# Editing a minibinder against signal transduction protein TRAP

The target is signal transduction protein TRAP from Nosocomiicoccus. Its binding site combines a proline-containing loop and neighbouring strands with helices that present several charged side chains.

Target sequence: MYFHKTNGTVDYLESLKEKYPNAHLQANPNTGILYYEDNEAKSEFETEQSYEIVDSKGDLSEDHPTYAVHIPAYGLGKSTIISHLSDFRSELDNVKGVKSYRIARKLDQDSYLVIVTFTSIDAYHDFKETDTFKNYLTQDVLKKFQNEESMFQDFATSQLYFTVKEVEQDEEDEF

Starting minibinder, 71 residues: QFDIEDIESLRAMIEFLELMQDALRELYQYYFNNDDDDDDNDRIAYEIYRMYFIFYRLWRKYRRALEEAQQ

The predicted pose of the binder on its target:
């Protein structure tokens, strides 16, 4: 099972989604994301990142907040990140408000993508306060998998994505 | 009265909406930070996202109106 994504402007990705209506489109002020899953290692996108899914639960949702963490791993981090993410997954099963998740390994390099979809924005904010987040996904924790000697080293990064559909997502029960 | 089909008024509104989106993106980047463990920053970032999306949807509406007015 493979996860495929491309990032770009929301306007461009909305046009691209017309050609791939089963792909999920989400965004934040920084970027848009268009993504889908299948059984093929090669994606339909011209500029894509593709990942092998190593752990999954639930269904991804275009309509729910989606937290994505990219974790590069170097040196000894390549051997320890697998057990780190396995422990994270086990802890994640006890977190309230998690709708679904994916843990995936990039096909062309030693990096991992963690995707967690939440039932609501409040569930995401609550998650950020948990020991599960603090022990597994903070920059301080993720730095141990990174090469500190490289001046141009890749850092762990995260994004929070939301629906772009014309629904009233800014109504009731939001701040 | 502002007429949404007036080409010059549509272009001015589109430019204003683009400036608002750019400003909100910069504010979002300031508040959304994985290294900052500050809960209030993530909540502020969410409110900035909500405002950003309002301006984005208006921008798309006005851009479409401009395209139709030029046809």
């Amino acid at each position: 099972m493979y996860f495929h994504k491309t990032n770009g402007t929301v306007d461009y990705l909305e046009s691209l989604k017309e050609k791939y209506p089963n792909a999920h489109l989400q965004a934040n002020p920084n970027t848009g994301i268009l993504y889908y899953e299948d059984n093929e290692a090669k994606s339909e996108f011209e500029t894509e990142q593709s990942y092998e899914i190593v752990d999954s639960k639930g269904d991804l949702s275009e309509d729910h907040p989606t937290y994505a963490v990219h974790i590069p791993a170097y040196g000894l981090g390549k051997s320890t990140i697998i057990s780190h993410l396995s422990d994270f997954r086990s802890e994640l099963d006890n977190v309230k408000g998690v709708k679904s998740y994916r843990i995936a390994r990039k096909l062309d390099q030693d990096s991992y993508l963690v995707i967690v979809t939440f039932t609501s924005i409040d569930a995401y904010h609550d998650f950020k306060e948990t020991d599960t987040f603090k022990n597994y996904l903070t920059q301080d924790v993720l730095k141990k998998f990174q090469n500190e000697e490289s001046m141009f080293q890749d850092f762990a990064t995260s994004q929070l994505y939301f629906t772009v559909k014309e629904v009233e997502q800014d109504e009731e029960d939001e701040f | 009265q502002f007429d949404i089909e007036d080409i010059e008024s549509l272009r001015a509104m589109i430019e204003f909406l683009e400036l608002m989106q750019d400003a909100l993106r910069e504010l979002y980047q300031y508040y959304f930070n994985n290294d900052d463990d500050d809960d209030d920053n993530d909540r502020i970032a969410y409110e900035i996202y909500r405002m950003y999306f309002i301006f984005y949807r208006l921008w798309r509406k006005y851009r479409r109106a401009l395209e139709e007015a030029q046809q």

At the start, the binder's first helix lies against the target's loop residues Pro29 and Asn30 and the strand from Ser158 to Leu160. Its second helix runs from target His125, past Phe162, to Asp11 and Glu14.

All structures and binding outcomes here are computed, not measured. Each mutant is made from the best design so far, called the reference, and compared with it.

## E47D

As a variant of the starting design, E47D is predicted to be an equally effective binder. The edit shortens an acidic side chain in the second helix, and neither version keeps up a contact with the target. Elsewhere, binder Asp35 gains a salt bridge to target Lys128, while binder Arg43 loses its hydrogen bond to target His125. The starting design remains the reference.

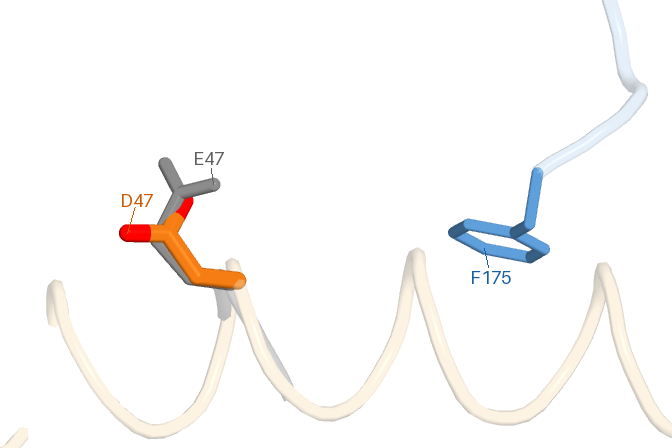
E47D near target Phe175, with the old side chain in gray, the new one in orange and the target's residue in blue. Only one of the repeated predictions is pictured each time, with dashes for its possible hydrogen bonds; some don't hold up in repeat predictions, and the text doesn't count them.

## R63E

With R63E, the binder's modelled hold on the target is neither tighter nor looser. Arg63, in the second helix, forms a salt bridge with target Asp11, and glutamate loses it without finding another partner. Binder Tyr56 picks up a hydrogen bond to the same aspartate, which may compensate, or the salt bridge may simply be worth little. The edit is not kept.

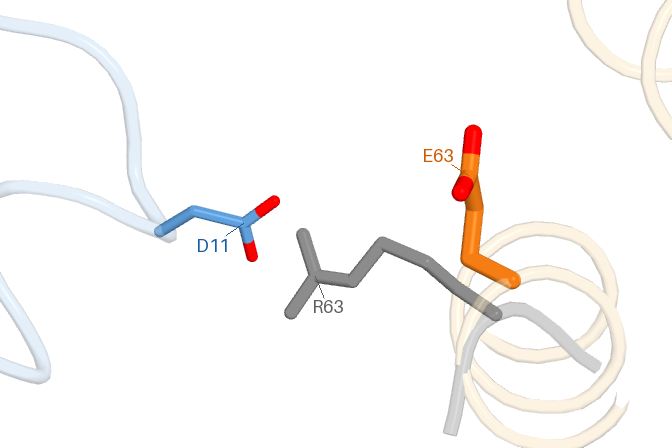
R63E shown with target Asp11.

## D39H

Following D39H, the target is expected to be bound about as well as by the reference. Asp39, in the loop between the binder's helices, places a negative charge close to target Glu129. Histidine replaces that pairing with a hydrogen bond. The chemistry looks more suitable, but a loop can often adjust and water screens exposed charges, so the original repulsion may cost little. Asp39 stays.

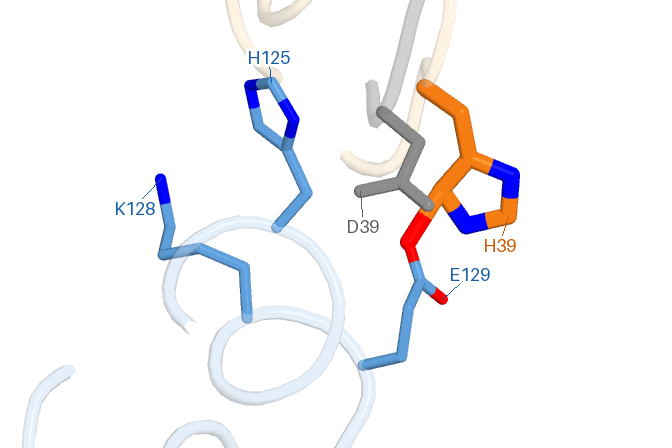
D39H with target His125, Lys128 and Glu129.

## F32Y/L58R

Following F32Y/L58R, the binder is predicted to bind the target more tightly. In the first helix, Phe32 rests against target Ser158, Gln159 and Leu160. Tyrosine preserves that fit and adds hydrogen bonds to Ser158 and to the backbone of the other two residues. An accessible strand backbone offers natural partners for a hydroxyl.

In the second helix, Leu58 has no lasting contact with the target. Arg58 reaches the target's acidic tail, hydrogen bonding to the backbone of Glu171 and Glu172 and lying along Glu172 to Phe175. A long, positive side chain plausibly suits this negative stretch. Binder Asp35 also gains a salt bridge to target Lys128. Neither edit is tested alone, so the credit cannot be divided. Both enter the new reference.

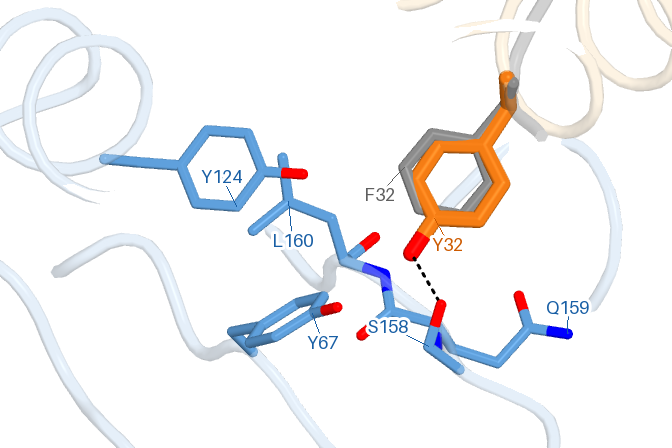
F32Y with target Tyr67, Tyr124, Ser158, Gln159 and Leu160.

## Y46L

Under Y46L, predicted binding to the target is worse. Tyr46, in the second helix, sits against target Ile121 and Phe162. Leucine touches the same pair, so the contacts alone do not explain the loss. In this version of the binder, a broad aromatic ring may cover the hydrophobic patch better than a smaller, branched side chain. The reference keeps Tyr46.

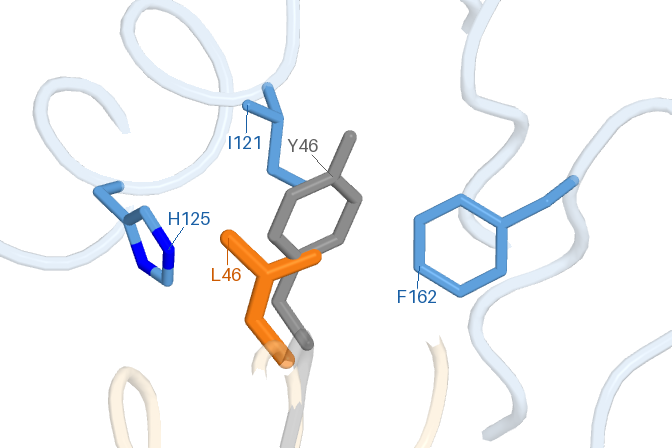
Y46L with target Ile121, His125 and Phe162.

## Y52W

As for Y52W, the binder ends up binding better in the model. Tyr52, in the second helix, touches only target Pro29. Tryptophan retains that contact and extends to target Val10 and Asn28. Aromatic faces pair well with proline rings, and the larger indole probably buries more surface by spanning the gap between the loop and the neighbouring helix. This mutant becomes the reference.

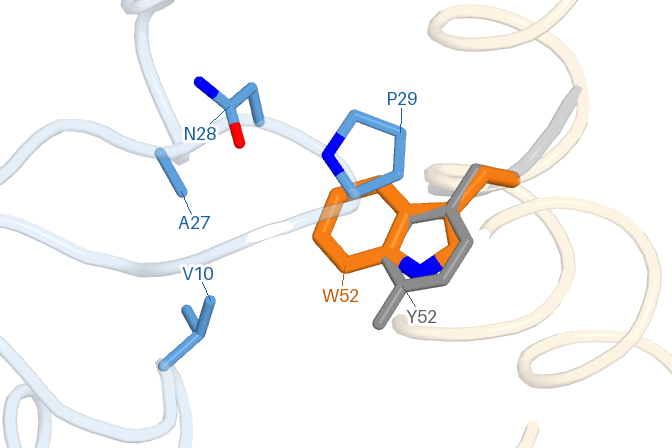
Y52W with target Val10, Ala27, Asn28 and Pro29.

## R25E

As a variant of the reference, R25E is computed to be an equally effective binder. Arg25, in the first helix, leans on target Pro29 and Asn30 and donates a hydrogen bond to the proline's backbone. Glutamate still meets Pro29 and makes a backbone hydrogen bond to Asn30, while binder Gln29 loses its own bond to that asparagine. The exchange appears roughly even, suggesting that positive charge is not essential here. Arg25 stays.

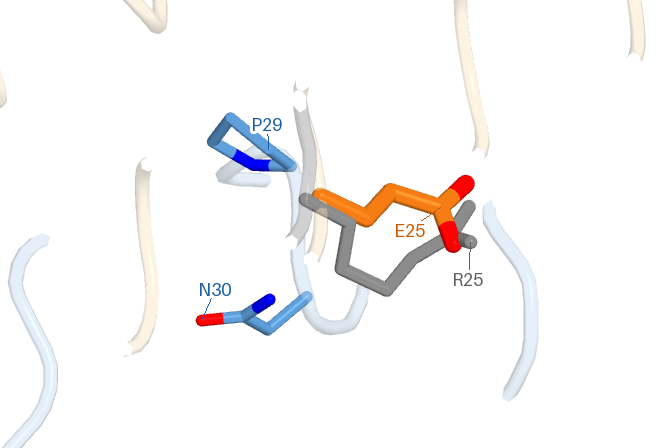
R25E with target Pro29 and Asn30.

## R43Y/I54K

The predicted effect of R43Y/I54K is a tighter hold on the target. Both positions lie in the second helix. In the reference, Arg43 contacts only target His125, whereas tyrosine settles against Ile121, Asp122 and His125 and hydrogen bonds to Asp122. A ring with a polar tip seems well matched to this partly hydrophobic, partly polar helix face.

Ile54 has no regular partner on the target, and Lys54 only grazes target Glu172. Elsewhere, binder Asp35 and Asp39 gain hydrogen bonds to target Tyr124 and His125, respectively, while binder Trp52 loses touch with target Asn28. The contacts point toward Tyr43, but no mutant separates the two edits. Both are carried forward.

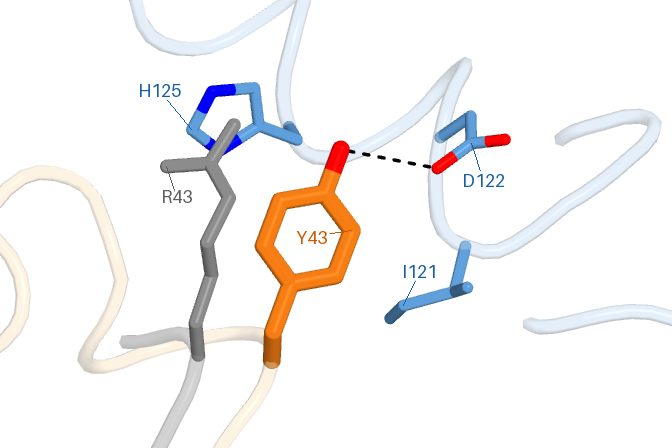
R43Y with target Ile121, Asp122 and His125.

## D35P/F55H

Following D35P/F55H, the target is expected to be bound as well as by the reference. Asp35, late in the first helix, has a hydrogen bond to target Tyr124 and a salt bridge to Lys128. Proline gives up both and merely brushes the lysine. In the second helix, histidine loses the contact that Phe55 makes with target Phe175. These losses do not explain the unchanged result, though they suggest that the interactions are dispensable. Neither edit is kept.

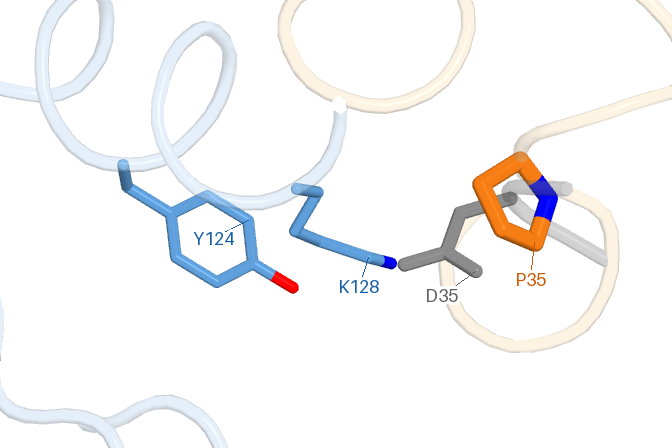
D35P with target Tyr124 and Lys128.

## Y28F/Y46L

Following Y28F/Y46L, the binder is predicted to bind about as tightly as the reference. Tyr28, in the first helix, contacts target Asn28, Pro29, Asn30 and Phe162, and phenylalanine keeps all but Asn30. Leu46 again meets target Ile121 and Phe162.

Y46L alone weakens predicted binding in an earlier reference, so its cost appears to depend on context. Binder Tyr43 now also covers target Ile121 and might cushion the change, although an effect of Y28F or the other intervening edits cannot be excluded. The reference is unchanged.

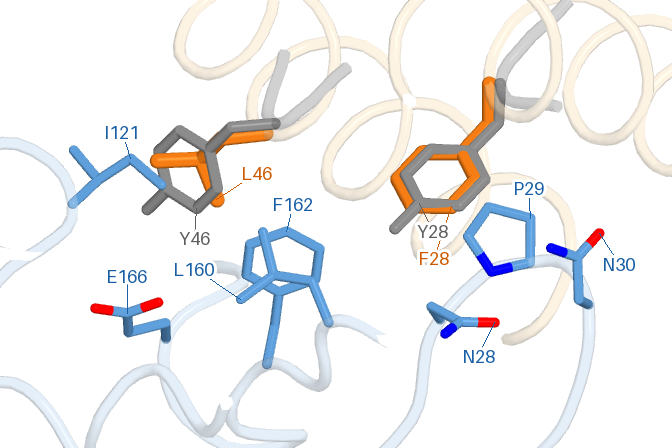
Y28F/Y46L with target residues including Asn28, Pro29, Asn30, Ile121 and Phe162.

## K61R

Under K61R, computed binding is essentially unaffected. Lys61, in the second helix, does not consistently reach the target, and arginine makes only glancing contact with Glu171 in the target's tail. Binder Arg57 gains a salt bridge to target Glu14 as binder Arg58 loses one to target Glu174, so the charge pairings may simply be redistributed. Lys61 stays.

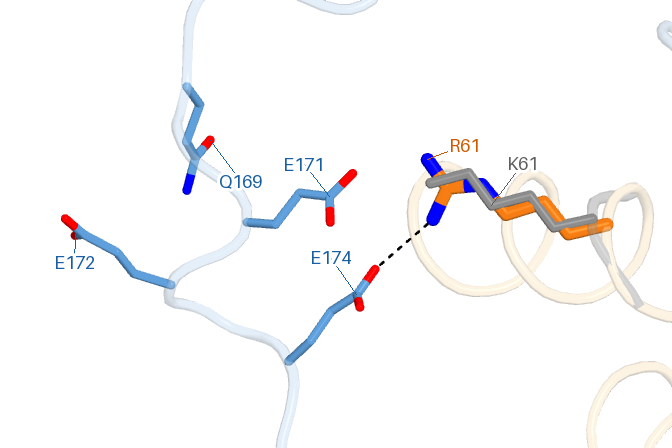
K61R with target Gln169, Glu171, Glu172 and Glu174.

## Y49H

As for Y49H, the binder ends up with about the same predicted binding as before. Tyr49, in the second helix, nestles among target Ala27, Asn28, Pro29 and Phe162 and hydrogen bonds to the backbone of Thr163. The smaller histidine keeps only Pro29 and Phe162, while binder Trp52 regains target Asn28. A ring between the proline and the phenylalanine may be most of what this position needs. The edit is not adopted.

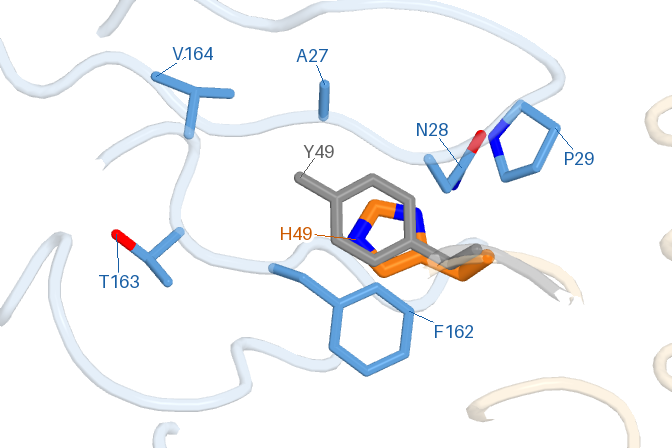
Y49H with target Ala27, Asn28, Pro29, Phe162, Thr163 and Val164.

## Y28F/Y49H

As a variant of the reference, Y28F/Y49H is modelled as an equally effective binder. Here binder Phe28 keeps all of the tyrosine's target partners, including Asn30. His49 again retains target Pro29 and Phe162 and loses the bond to Thr163. Removing both hydroxyls at no evident cost supports the idea that these positions work mainly through their rings. The reference keeps both tyrosines.

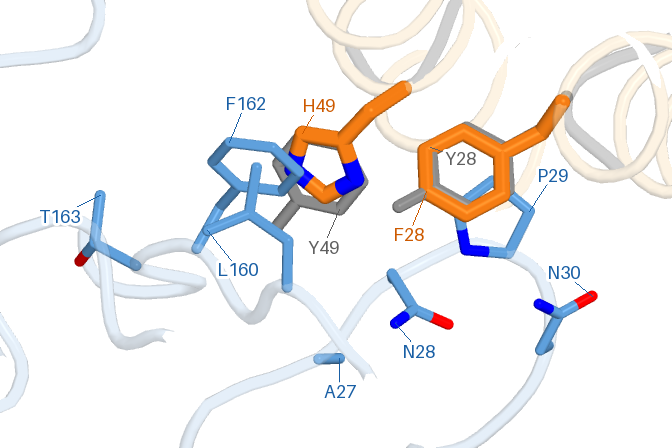
Y28F/Y49H with target residues including Asn28, Pro29, Asn30, Phe162 and Thr163.

## Y28F

With Y28F alone, the predicted hold on the target is neither tighter nor looser. The ring stays against target Asn28, Pro29 and Phe162 but leaves Asn30, and binder Trp52 slips away from target Val10. The hydroxyl therefore seems to add little. This also makes it less likely that a gain from Y28F hides the cost of Y46L in their double mutant. Tyr28 stays.

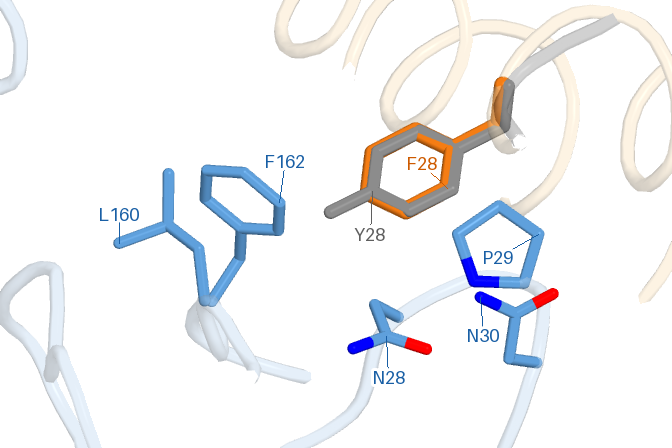
Y28F with target Asn28, Pro29, Asn30, Leu160 and Phe162.

## F16Y/Y49H

Following F16Y/Y49H, the target is expected to be bound about as well as by the reference. Position 16, in the first helix, has no persistent target partner as either phenylalanine or tyrosine. His49 shows the same reduced footprint on target Pro29 and Phe162. Nearby rings shift, with binder Trp52 trading target Val10 for Asn28 and binder Tyr28 leaving target Phe162, to no clear net effect. Neither edit is carried forward.

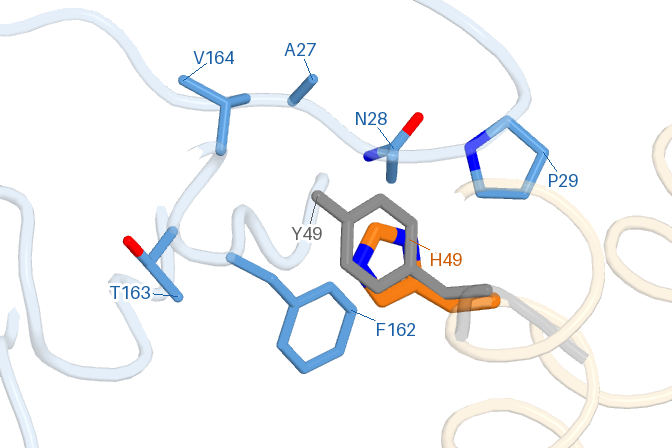
Y49H shown with target Ala27 to Pro29 and Phe162 to Val164.

## The resulting design: F32Y/R43Y/Y52W/I54K/L58R

The best design overall combines F32Y/L58R, Y52W and R43Y/I54K. It is predicted to bind far better than the starting design, and its interface is modelled with confidence.

Final sequence: QFDIEDIESLRAMIEFLELMQDALRELYQYYYNNDDDDDDNDYIAYEIYRMWFKFYRRWRKYRRALEEAQQ

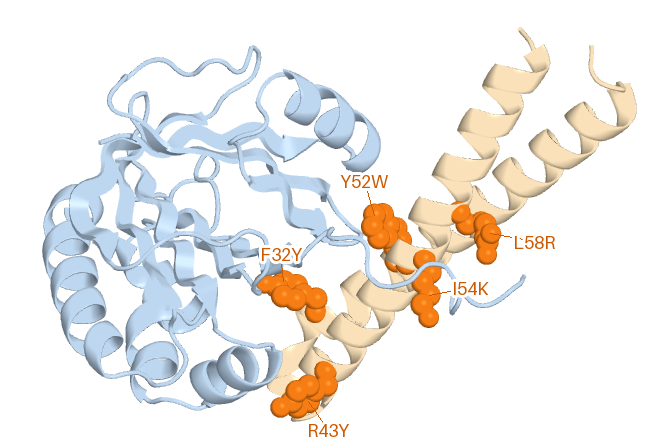
The whole final complex, with the target in pale blue, the binder in pale orange and the side chains that differ from the start as orange spheres.

## What this target wants from a binder

The predictions favor an aromatic binder face centred on target Pro29 and Phe162. The clearest evidence is for tryptophan at binder position 52, which spans target Pro29 and Val10. Binder positions 28 and 49 supply further rings and tolerate phenylalanine and histidine, respectively. Tyrosine is the safer choice at position 46, against target Ile121 and Phe162.

Around that centre, the favored design has rings that also form hydrogen bonds: Tyr32 at the target's Ser158 strand and Tyr43 at target Asp122. It also places Arg58 by the acidic tail, where it pairs with target Glu174 and touches Phe175, with binder Lys54 close by. The support for these four residues comes from paired edits, so their individual contributions remain uncertain.

The predictions argue against shrinking binder Tyr46 to leucine, which is at best tolerated. They also give little reason to pursue isolated charge adjustments, since removing a repulsion at binder position 39 or reversing a charge at 25 or 63 leaves computed binding about the same, as do conservative swaps at 47 and 61. Every predicted gain includes a ring that covers more of the target or adds hydrogen bonds to an existing fit.